Designing a helical minibinder against an Ig-like domain of human IgA1

A phenylalanine on a beta strand was the landmark of this site on human immunoglobulin heavy constant alpha 1. It lay in a hydrophobic patch with a leucine and a methionine, bordered by charged side chains.

Target sequence: PEVHLLPPPSEELALNELVTLTCLARGFSPKDVLVRWLQGSQELPREKYLTWASRQEPSQGTTTFAVTSILRVAAEDWKKGDTFSCMVGHEALPLAFTQKTID

Starting binder, 70 residues: SEEERRRREERERLLRFIDVFEPSVREEYREYMALRRARGGGDEEIEEKLDHLRRLLRMFRRWREKAERQ

Co-folded model of the target and the binder:
């Protein structure tokens, strides 16, 4: 499975209000996956972000799934260098979870 | 051996991950159960979410049991 944490679009940075961080996990099976976000080392309340249900990927052969989660944070926090992490838990990951960090 | 040490480290990391995030999943489950009661059941999206959360909690239980066997 692959986990990708994407930075905000440059258009959001120019507006200097809120920026969107995107966490994508893909290529996993079975479909059950945990996604949580951290600011620094502190878990963010679930109200601060959206996570869609895992969806089957179009594939030829092995059935795999993908999940997307987005976190909107104050541009101020992003620009001052706060650390944001996406935590993904899944049984197929090497340690059952992975953490991707961006700042 | 190096393999035994690696497995021990992995077990410890997994148990810490479970300890940190299982409460968060249980809280989310309670929230959706409360929402289901408020709406009287029958909401397909809520039921699907509850099923997902139940599977996650079973997954945490299986992971913890596996770690304890080591």
């Amino acid at each position: 499975p692959e986990v990708h944490l994407l930075p905000p679009p440059s258009e959001e940075l120019a507006l200097n209000e809120l920026v969107t961080l995107t966490c994508l996990a893909r290529g996993f099976s079975p479909k059950d996956v945990l996604v949580r976000w951290l600011q620094g080392s502190q878990e963010l309340p679930r109200e601060k972000y959206l996570t869609w249900a895992s969806r089957q990927e179009p594939s030829q052969g092995t059935t795999t799934f993908a999940v997307t989660s987005i976190l909107r944070v104050a541009a101020e926090d992003w620009k001052k260098g706060d650390t944001f992490s996406c935590m993904v838990g899944h049984e197929a990951l090497p340690l059952a979870f992975t953490q991707k960090t961006i700042d | 051996s190096e393999e035994e040490r690696r497995r021990r480290e992995e077990r410890e990391r997994l148990l810490r991950f479970i300890d940190v995030f299982e409460p968060s999943v249980r809280e989310e489950y309670r929230e959706y159960m409360a929402l289901r009661r408020a709406r009287g059941g029958g909401d397909e999206e809520i039921e699907e979410k509850l099923d997902h959360l139940r599977r996650l909690l079973r997954m945490f239980r299986r992971w913890r049991e596996k770690a304890e066997r080591q």

All structures and binding outcomes here came from computer prediction, and none were measured at the bench.

Binder helix 1 laid F17 and F21 across the patch, made of target L34, M87 and F97, while its S24, E27, E28 and E31 met target R36, E43 and R46. Helix 2 reached the target loops around D32 and E91. Each design was compared with its parent, the best binder up to that point.

1. The first design swapped two helix 2 residues, H52I and L56M. H52 had grazed target D32 and V33, and L56 had rested against both of those and L34. Predicted binding was greatly reduced, and the starting binder remained the parent. No reliable binding mode emerged, so neither swap could be singled out.

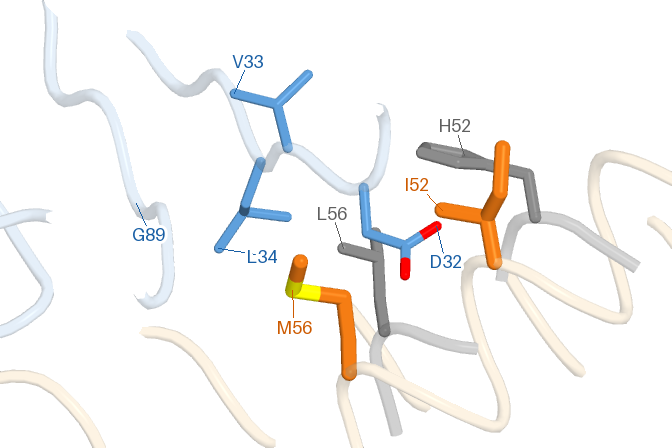
L56M and H52I near target D32, V33 and L34, with old side chains gray, new ones orange and target residues blue. Each close-up shows one of several predicted models, with close polar atoms joined by dashes; the text counts only contacts that most of the models share.

2. Next came V20M in helix 1, where the valine had brushed target E43, and R69A in helix 2, away from the interface. This design scored slightly above the parent and replaced it. M20 lightly touched target L38 as well as E43, while binder E48 paired with target K31 and binder F60 met target L34. These small additions may explain the gain.

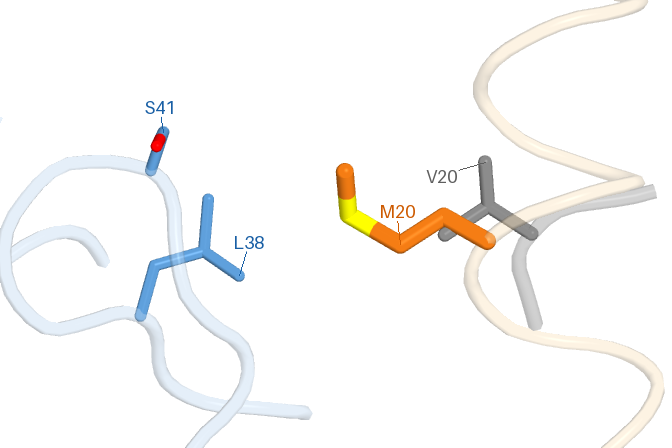
V20M beside target L38 and S41.

3. F21E and V25G both altered helix 1. F21 had covered target L34, R36, L38, E43 and M87, whereas V25 had only skimmed L34 and R36. The pair scored far below the parent and was dropped. The binder's placement became uncertain, plausibly because a charge had replaced a ring on a greasy surface, though glycine could also have loosened the helix.

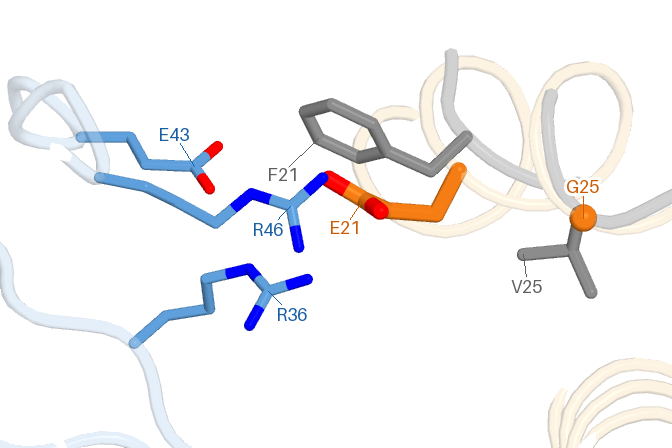
F21E and V25G near target R36, E43 and R46, with the old binder overlaid on the new pose.

4. R13A in helix 1 was combined with W63F in helix 2. R13 had leaned on target F97, and W63 on target H90, E91 and A96. Predicted binding improved, and both swaps were kept. A13 still touched F97, and F63 retained E91 and A96. Binder R62 gained a salt bridge to E91, while binder H52 let go of target D32. Smaller side chains may have let the helices settle more comfortably.

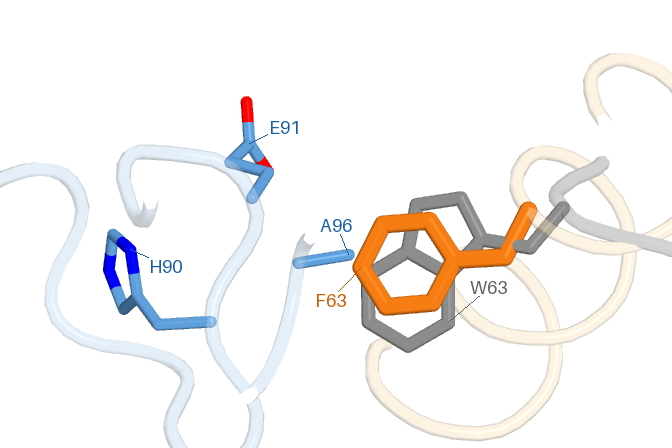
W63F with target H90, E91 and A96.

5. R39Y in helix 1 and K66R in helix 2 replaced residues with no lasting target contact. Predicted binding was essentially unchanged, so the parent stayed. R66 formed a hydrogen bond to the backbone of target P94 and Y39 remained free, but the extra bond brought no evident benefit in this pairing.

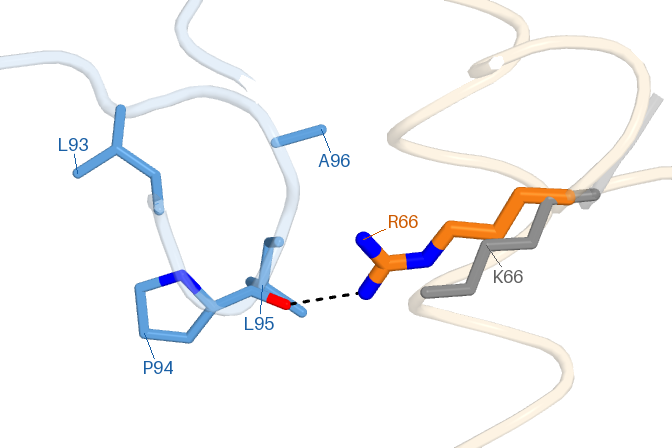
K66R beside target L93, P94, L95 and A96.

6. Two tyrosines went in, F17Y and R62Y. F17 had sat among target L34, M87, G89 and F97, and R62 had paired with target E91. The design fell far below the parent and was discarded. Y17 hydrogen-bonded to target Q99 but left L34 and G89, and Y62 held nothing. Either a hydroxyl in the hydrophobic patch or the missing salt bridge could have been responsible.

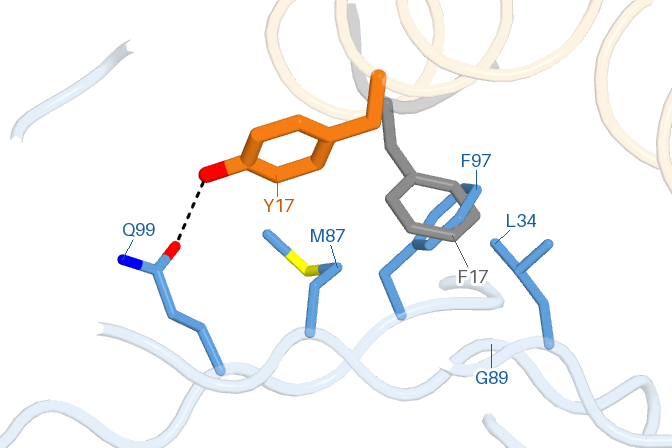
F17Y among target L34, M87, G89, F97 and Q99.

7. E27W changed a helix 1 residue that had just reached target R46, and L56Y changed the leucine lying against target D32, V33 and L34. Predicted binding dropped sharply, and neither was kept. The complex had no dependable arrangement, perhaps because tyrosine was too large for the leucine's space.

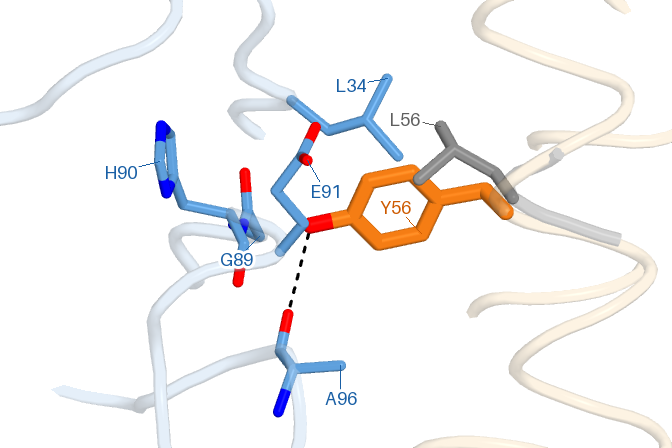
L56Y near target L34, G89 and H90, with the old binder overlaid on the new pose.

8. K66R returned alone, again replacing a lysine with no stable partner. It scored above the parent and was carried forward. R66 hydrogen-bonded to the backbones of both target E91 and P94, and binder L14 gained target A96. Arginine's branched tip probably bridged the loop as lysine could not. Why adding R39Y had masked this in design 5 was unclear, since that position made no steady contact.

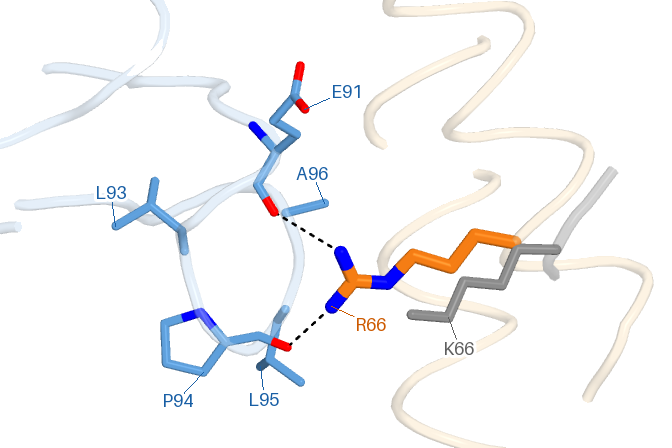
K66R with target E91, P94 and neighboring loop residues.

9. L14E was a single swap in helix 1, at a leucine nestled against target A96 and F97. Predicted binding was greatly reduced, so the leucine stayed. E14 kept only A96, binder A13 also lost F97, and binder R66 lost its bond to target E91. A carboxylate was probably a poor neighbor for the nonpolar F97 ring.

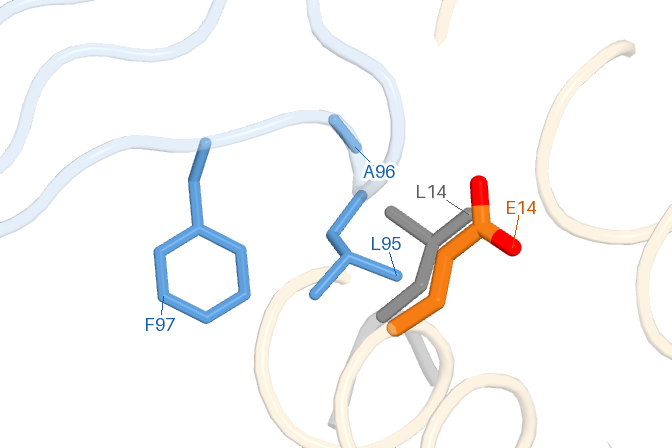
L14E beside target L95, A96 and F97.

10. Four swaps came together: E10D and R39Y in helix 1, and E44P and F60L in helix 2. E10 had touched target L95 and F60 target L34, while the other two lay off the interface. The set scored slightly above the parent and took its place. D10 kept L95, L60 only grazed L34, and binder F17 added target V88. Several contacts disappeared, including binder R66's bond to target E91, so the interface offered no clear explanation.

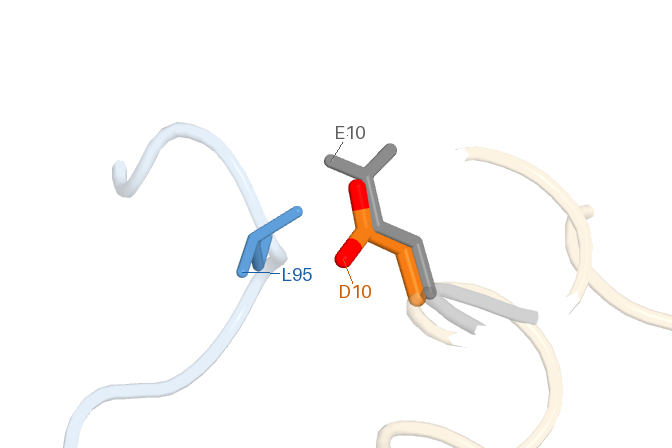
E10D next to target L95.

11. This design carried S24W, V25W, L56M and F63L. S24 had hydrogen-bonded to target R36 and E43, and V25 had skimmed L34 and R36. L56 had covered target V33 and L34, and F63 target G89, H90, E91 and A96. It scored far below the parent and was set aside. No trustworthy pose remained, possibly because two adjacent tryptophans crowded a polar spot.

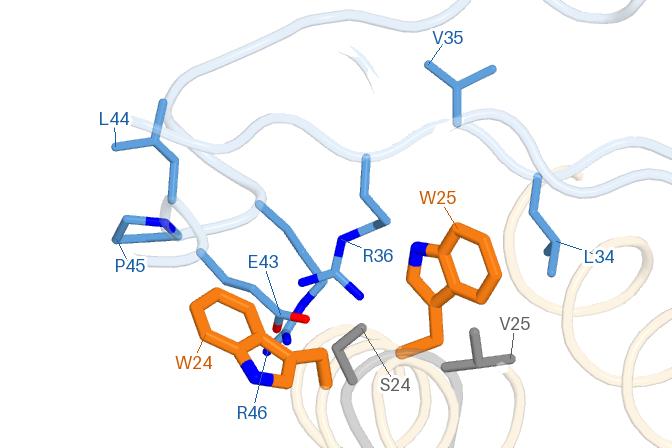
S24W and V25W near target L34, R36, E43 and R46.

12. Y32W in helix 1 and D51G in helix 2 changed positions that had not engaged the target. The result was about level with the parent, which was retained. Neither new residue reached the target, which probably explains the indifference.

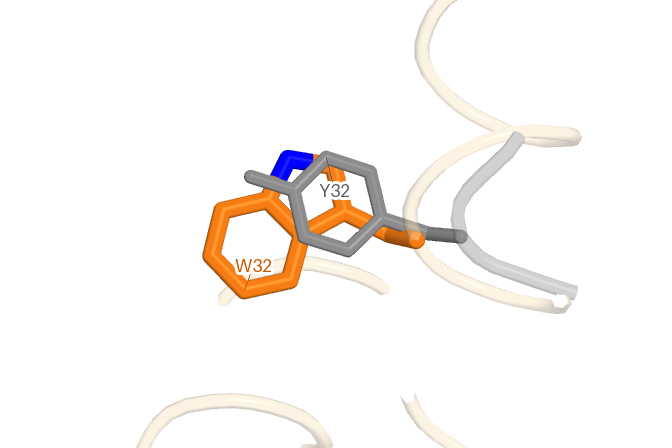
Y32W, with no target residue near enough to draw.

13. D10M and L56M put methionines where the binder had met target L95 and target V33 and L34, respectively. A large reduction in predicted binding ruled the pair out. Both methionines kept those contacts and M56 added target D32, but binder A13, L14 and F17 lost target F97, A96 and L34, respectively. Helix 1 may have shifted. All three designs containing L56M had fared badly, though none isolated it.

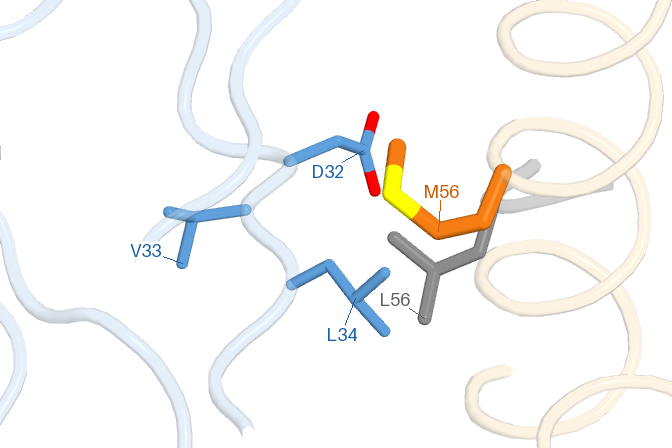
L56M against target D32, V33 and L34.

14. D10L and S24W replaced the aspartate on target L95 and the serine bonded to target R36 and E43. The design scored far below the parent and went no further. It could not be placed with confidence. As in design 11, trading a small hydroxyl for a bulky ring was a reasonable suspect.

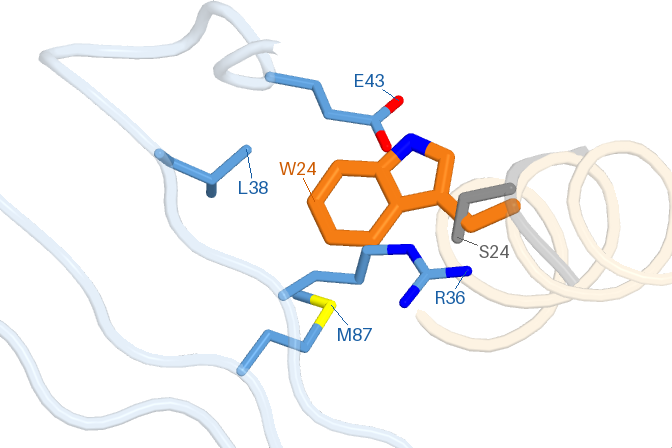
S24W near target R36, L38, E43 and M87, with the old binder overlaid on the new pose.

15. E28W was paired with F63H. E28 had formed a salt bridge with target R36 and lain against R46, while F63 had covered target G89, H90, E91 and A96. Predicted binding fell steeply, and the parent stood. With no settled pose, I could only infer a cost from removing the charge pair, making the ring more polar, or both.

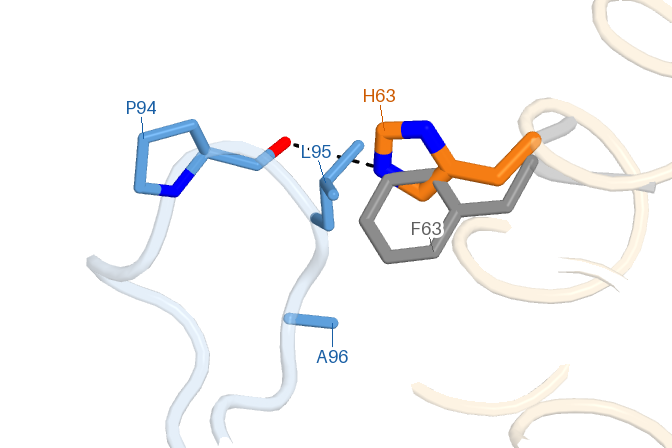
F63H near target P94, L95 and A96, with the old binder overlaid on the new pose.

16. F17S came with M59V in helix 2. F17 had spanned target L34, M87, V88, G89 and F97, and M59 had touched target D32. This scored far below the parent and was rejected. S17 reached only F97, and V59 met target E91 instead. Serine probably left much of the hydrophobic patch uncovered.

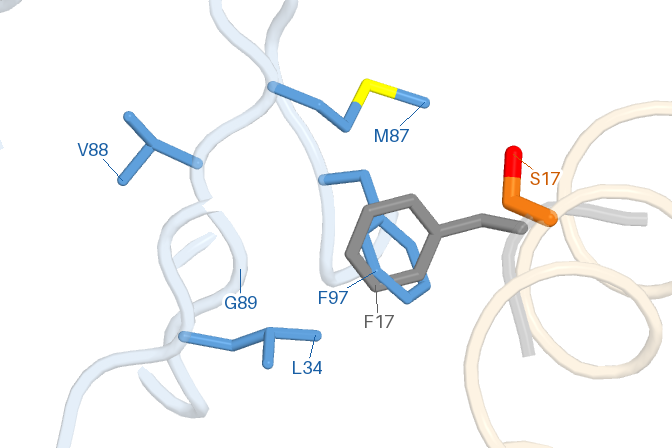
F17S among target L34, M87, V88, G89 and F97.

17. G41D altered the loop between the binder's helices, clear of the target. Predicted binding barely moved, and the swap was not kept. Despite a few added contacts elsewhere, D41 found no partner and was probably too remote to matter.

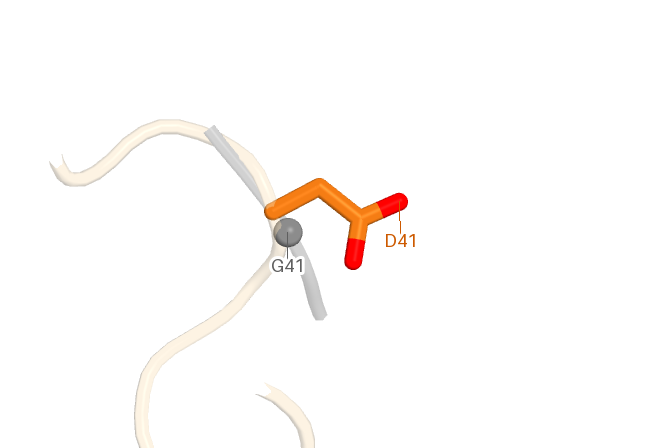
G41D, with no target residue within drawing range.

18. E9A in helix 1 and E47Q in helix 2 removed two binder charges that had lacked steady target partners. The design scored about the same, leaving the parent in place. Both new residues stayed off the interface, suggesting that these charges contributed little.

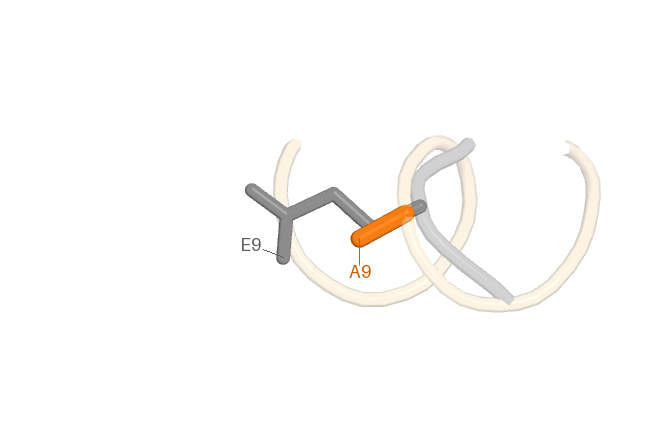
E9A, with no target residue close enough to show.

19. L14F, F17V, L56W and F63L changed hydrophobic residues on both helices. L14 and F17 had shared target F97, L56 had met target V33 and L34, and F63 had lain by target H90. Predicted binding was greatly reduced, and the set was dropped. No convincing pose was found, which suggested that shape mattered as well as hydrophobicity.

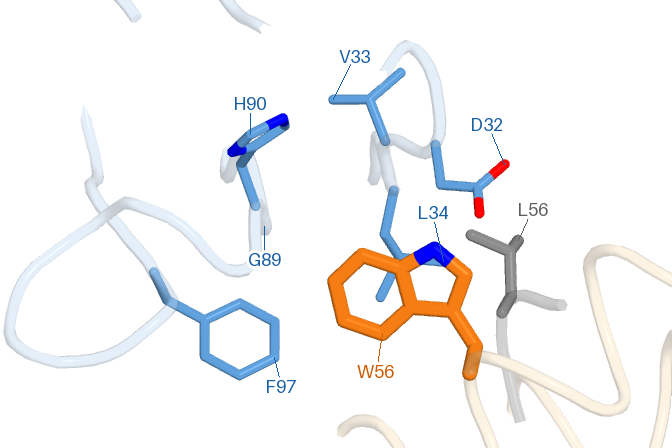
L56W near target D32, V33, L34 and F97.

The best binder was design 10, which scored far above the start and had a confidently predicted interface. It carried E10D, R13A, V20M, R39Y, E44P, F60L, W63F, K66R and R69A.

Final sequence: SEEERRRREDREALLRFIDMFEPSVREEYREYMALRRAYGGGDPEIEEKLDHLRRLLRMLRRFRERAEAQ

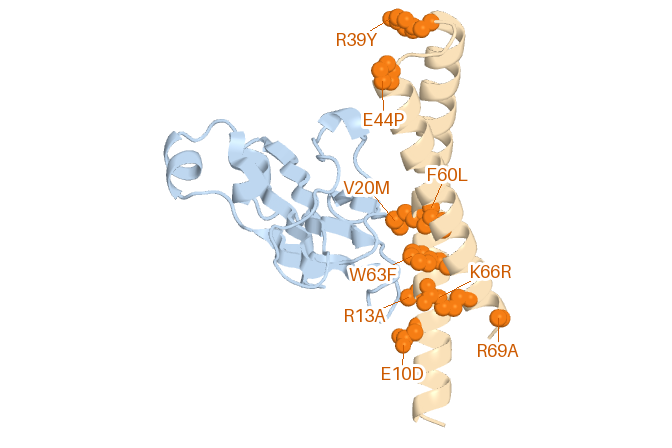
The final complex, with the target pale blue, the binder pale orange and side chains that differ from the start as orange spheres.

Overall, the predictions favored a closely fitted hydrophobic center: binder F17 and F21 over the target strands around M87, L14 against target F97, and L56 on target V33 and L34. Alanine at binder position 13 and phenylalanine at 63 were favored as a pair. Around that center, the best model matched binder S24 to target R36 and E43, binder E28 and E31 to target R36 and R46, and binder R55 and R62 to target D32 and E91. Arginine at 66 helped on its own, although its bond to target E91 did not persist.

The clearest thing to avoid was a negative charge at binder position 14. The predictions also disfavored designs with polar residues at 17 or 21, tryptophan at 24 or 28, leucine or histidine at 63, or methionine or aromatics at 56, though those swaps always came with others. Designs that changed only positions remaining clear of the target left predicted binding about where it was.